Q: The target is a response regulatory domain-containing protein from Bacteroidota: MKEIKILIVENEVGYIETAFEYMNDLYYDNRLDFKIIAKSQDLPSNQNLENYDIIFLDISLAKSSELDGIGILRKINSDNILIKKLVILTGNHNIQEKLKENGLGVYPIVTKPIDFNDLLKVIG

The starting nanobody, numbered sequentially along its chain, is: DVQLQESGGGLVQAGGSLRLSCAASGSISDLLAVGWWRQAPGKEREFVARILGASKIKLADSVKGRFTISIDSAENTLALQMNRLKPEDTAVYYCFALQRYQYWGQGTQVTVSS

A: All structures here are computed, so every effect on binding is a prediction rather than a measurement.

Q: What does R100F do in the nanobody's CDR3?

A: It is expected to hurt. Arginine forms a salt bridge with the target's D115 and a backbone hydrogen bond with its F116. Phenylalanine yields no reliable pose, perhaps because the charge pair is lost. The starting sequence remains the working design.

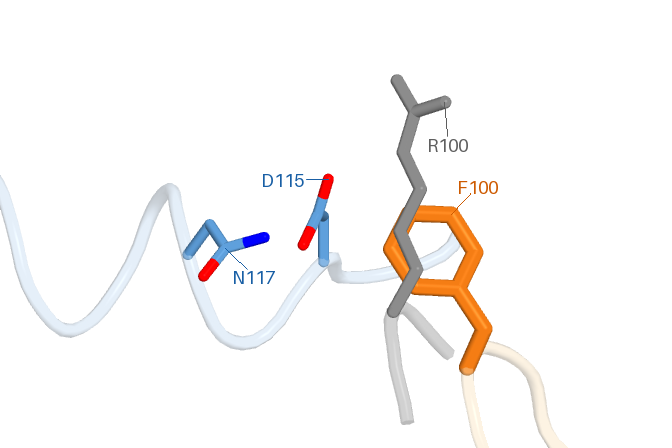
R100F near target residues D115 and N117, with the old side chain gray, the new one orange and the target blue. In every panel, a dashed line is a polar contact in that particular model; the text counts only contacts that most of the models share.

Q: What about L32K in CDR1?

A: Predicted affinity is far higher, and this becomes the working design. Leucine rests against the target's F116, while lysine reaches both F116 and Y22, plausibly by laying its long chain along the rings. Elsewhere, binder L52 gains target E21, and binder L98 shifts from target Y22 and F116 to T18 and A19.

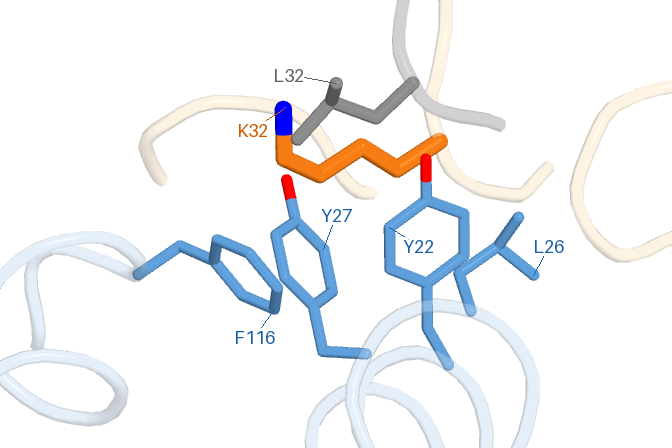
L32K with target residues Y22, L26, Y27 and F116.

Q: And Y101L in CDR3?

A: This design is predicted to bind worse. Tyrosine lies along the target's loop at P113, I114 and D115, and leucine loses I114. A broad ring probably covers that stretch better, so Y101 stays.

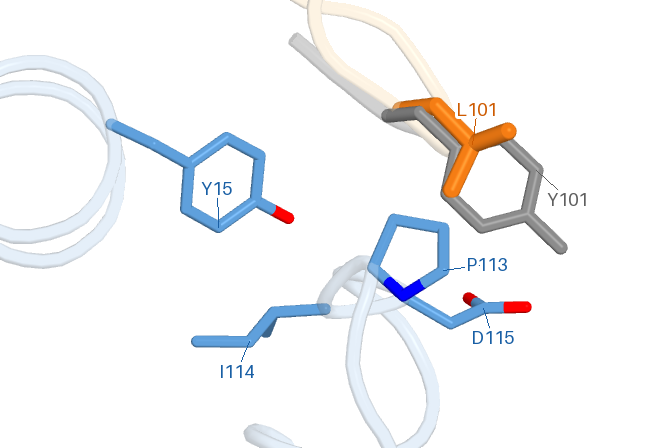
Y101L with target residues Y15, P113, I114 and D115.

Q: How does Y101I compare with the working design?

A: It is expected to reduce affinity and is dropped. Isoleucine only grazes that loop and the target's Y15, suggesting that hydrophobicity cannot replace the ring's reach.

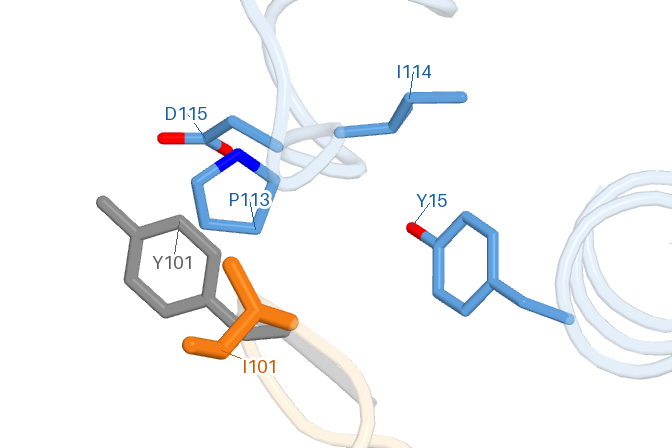
Y101I beside target residues Y15, P113, I114 and D115.

Q: What happens with L52K in CDR2?

A: Predicted affinity is lower, so leucine stays. It sits against E21 and Y22 on the target's helix, whereas the lysine design docks differently, with K52 against target L26. The original placement may depend on a nonpolar side chain here.

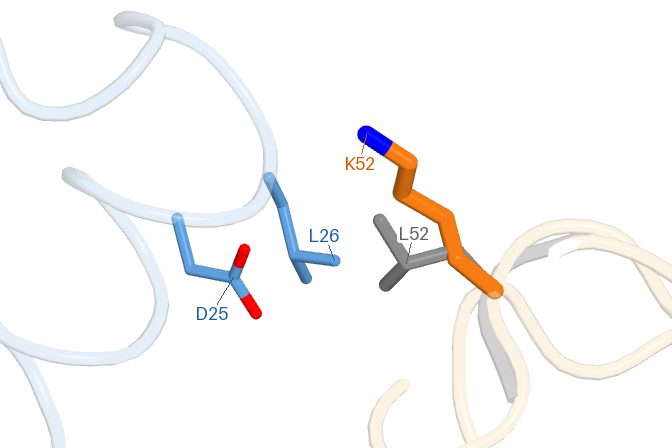
L52K with target residues D25 and L26, the old binder overlaid on the new pose.

Q: What about K32V+L98F, in CDR1 and CDR3?

A: The pair is expected to hurt greatly and is discarded. Binder K32 contacts target Y22 and F116, and binder L98 contacts target T18 and A19, but the edited nanobody cannot be placed with confidence. Valine's shorter reach or phenylalanine's bulk could be responsible.

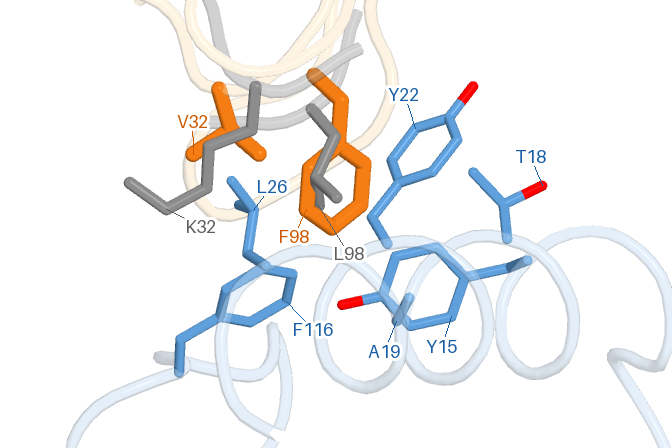
K32V+L98F with target residues T18, A19, Y22 and F116.

Q: And K32P+Q99P?

A: This design is predicted to bind far worse, so neither edit is kept. It replaces the lysine lying against the target's Y22 and F116, and a CDR3 glutamine that just brushes F116. No dependable pose emerges. Prolines restrict the backbone and might distort either loop.

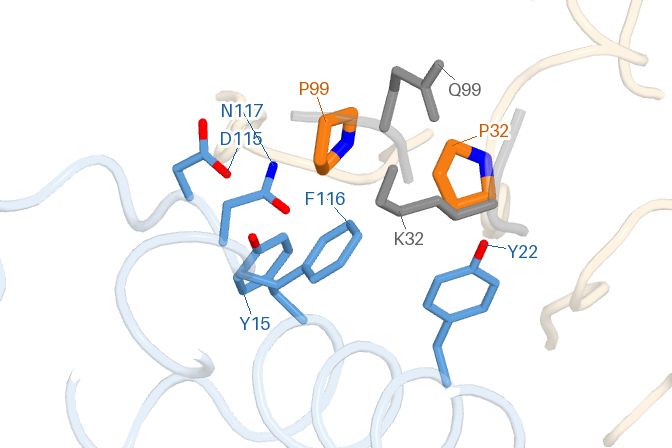
K32P+Q99P near target residues Y22, D115 and F116.

Q: What does L98F do alone?

A: Predicted affinity is far lower, and L98 stays. Leucine's fit against the target's T18 and A19 gives way to an uncertain pose, so a ring is probably too large beside this helix. This edit could account for the K32V+L98F result, leaving valine's effect unknown.

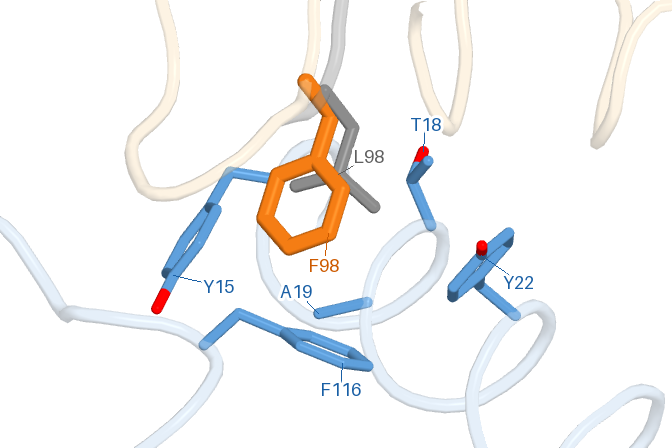
L98F with target residues Y15, T18, A19 and Y22.

Q: How about Q102M in CDR3?

A: It is expected to enhance affinity and joins L32K in the working design. Glutamine contacts the target's Y15, and methionine adds T18. Its flexible, nonpolar chain likely suits the tyrosine ring and threonine methyl group. Binder W37 also gains target V13, and binder L98 regains target Y22.

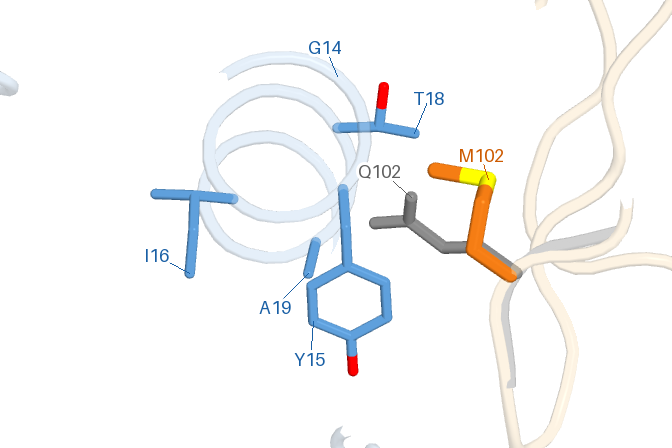
Q102M with target residues G14, Y15, T18 and A19.

Q: What does Q99A change?

A: Predicted affinity is about the same. Glutamine and alanine both merely skim the target's F116, so this side chain seems to contribute little. The working design keeps Q99.

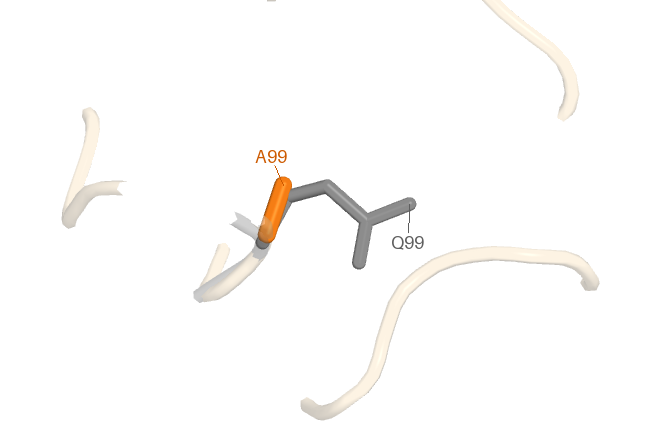
Q99A, with no target residue close enough to be drawn.

Q: And K56S in CDR2?

A: It is expected to neither help nor hurt, and K56 stays. Lysine forms a salt bridge with the target's D25, which serine hardly reaches. That bridge may be worth little, as is common when water competes for the charges.

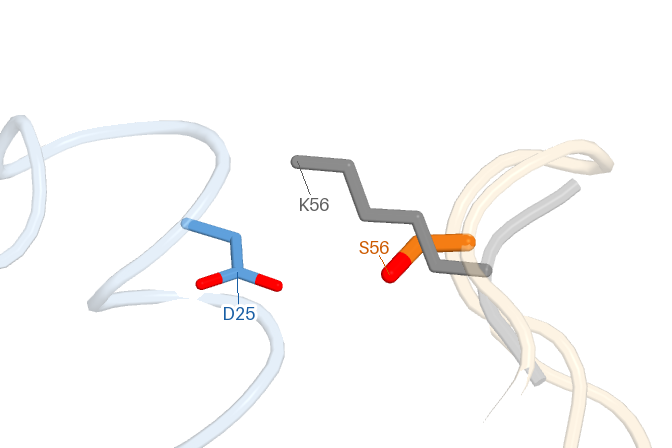
K56S beside target residue D25.

Q: What about G53L+R100H, in CDR2 and CDR3?

A: Together they are expected to reduce affinity sharply, and both are dropped. Glycine lightly touches the target's Y22, while leucine finds no consistent partner. Histidine keeps the backbone hydrogen bond to target F116 and adds a hydrogen bond to N117, but loses arginine's packing and salt bridge with D115. That loss fits the R100F result, though G53L may share the blame.

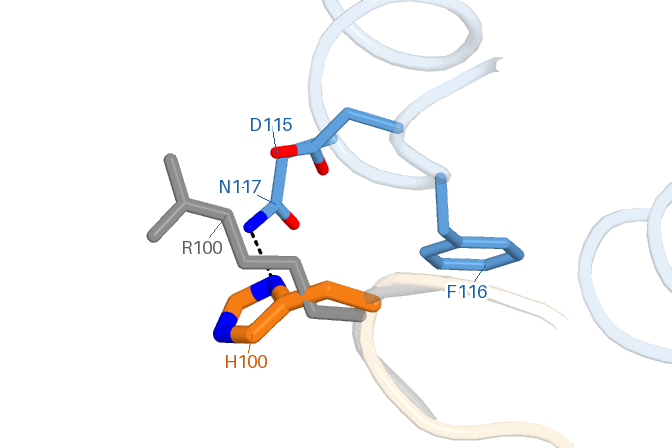
R100H with target residues D115, F116 and N117.

Q: How does L98D+Q99T fare?

A: It is predicted to bind much worse and is set aside. Binder L98 now nestles among the target's Y15, T18, A19 and Y22, while binder Q99 scarcely meets target F116. The pair gives no trustworthy pose. Burying aspartate's charge is a likely cost, although the edits are not separated.

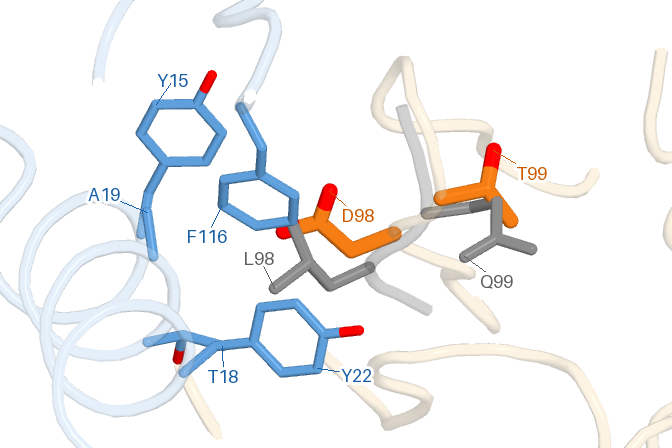
L98D+Q99T with target residues Y15, T18, A19, Y22 and F116.

Q: What about L52F+G53D in CDR2?

A: The pair is expected to help, and both enter the working design. Phenylalanine keeps leucine's contacts with the target's E21 and Y22. Aspartate goes beyond glycine's faint touch, hydrogen bonding to target Y22 and resting against Y22 and L26. Binder K56 loses its packing against target D25 but keeps the salt bridge, and binder L98 loses target A19. Fuller engagement of Y22 may explain the gain, but neither edit can take sole credit.

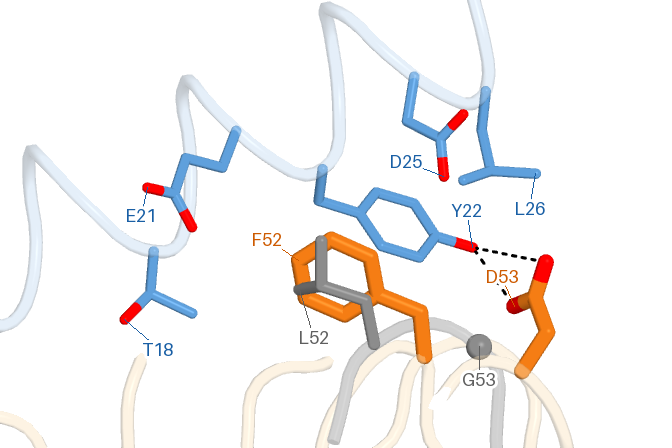
L52F+G53D with target residues E21, Y22, D25 and L26.

Q: And K56R?

A: Predicted affinity is essentially unchanged, so lysine stays. Arginine makes the same salt bridge with the target's D25. Together with the serine result, this suggests a tolerant position.

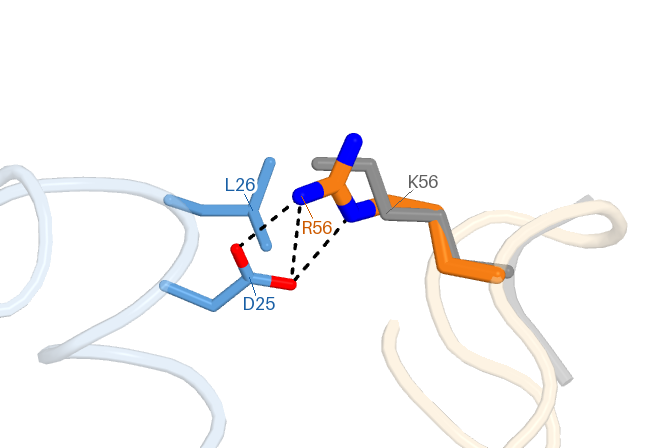
K56R near target residues D25 and L26.

Q: What does K32I+Q99L do?

A: It is expected to hurt substantially and is not kept. Isoleucine meets the target's Y22 and F116 as lysine does, and leucine grazes F116 as glutamine does. The contacts do not explain the drop.

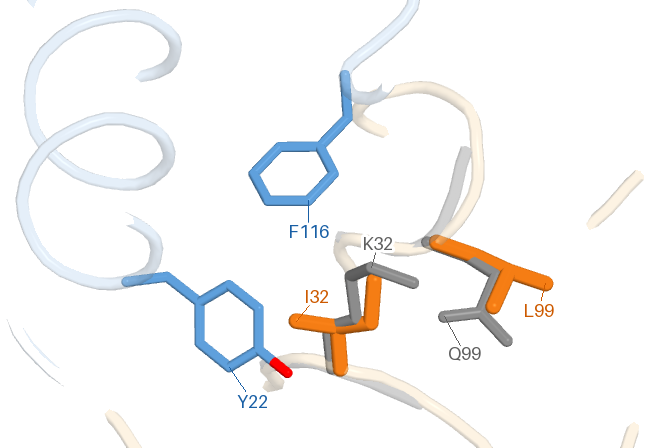
K32I+Q99L with target residues Y22 and F116.

Q: How does Y101I fare in the current working design?

A: It is again predicted to bind worse, and tyrosine stays. Isoleucine holds the target's P113 but loses I114 and D115, while binder L98 loses target F116. The ring again seems better at spanning this loop.

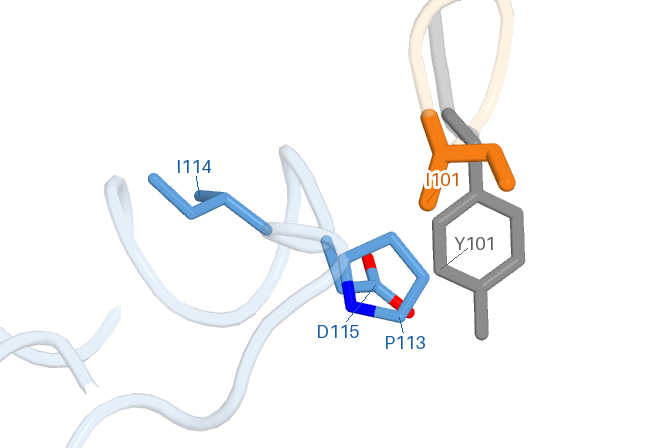
Y101I with target residues P113, I114 and D115.

Q: Which design is best overall?

A: The one carrying L32K+L52F+G53D+Q102M, which has a confidently modeled interface and is predicted to bind far better than the start: DVQLQESGGGLVQAGGSLRLSCAASGSISDLKAVGWWRQAPGKEREFVARIFDASKIKLADSVKGRFTISIDSAENTLALQMNRLKPEDTAVYYCFALQRYMYWGQGTQVTVSS

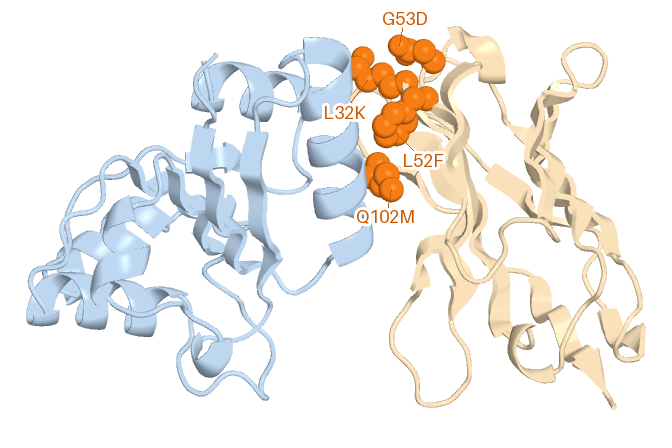
The final complex, with the target pale blue, the binder pale orange and side chains that differ from the start as orange spheres.

Q: What does this target want from a binder?

A: The predictions favor covering both its helix around Y15, T18 and Y22 and its stretch from P113 to F116. On the binder, that means lysine at 32 against target Y22 and F116, leucine at 98 against the helix, and flexible, nonpolar methionine at 102 against target Y15 and T18. They also favor aromatic F52 paired with hydrogen-bonding D53 around target Y22, arginine at 100 for target D115, and tyrosine at 101 along the target's loop.

Binder position 56 appears tolerant, and 99 accepts alanine. The predictions disfavor lysine at 52, phenylalanine at 98 or 100, and branched aliphatic side chains at 101. Replacing K32, adding loop prolines, or using aspartate at 98 or histidine at 100 also looks risky, though that evidence comes from paired edits.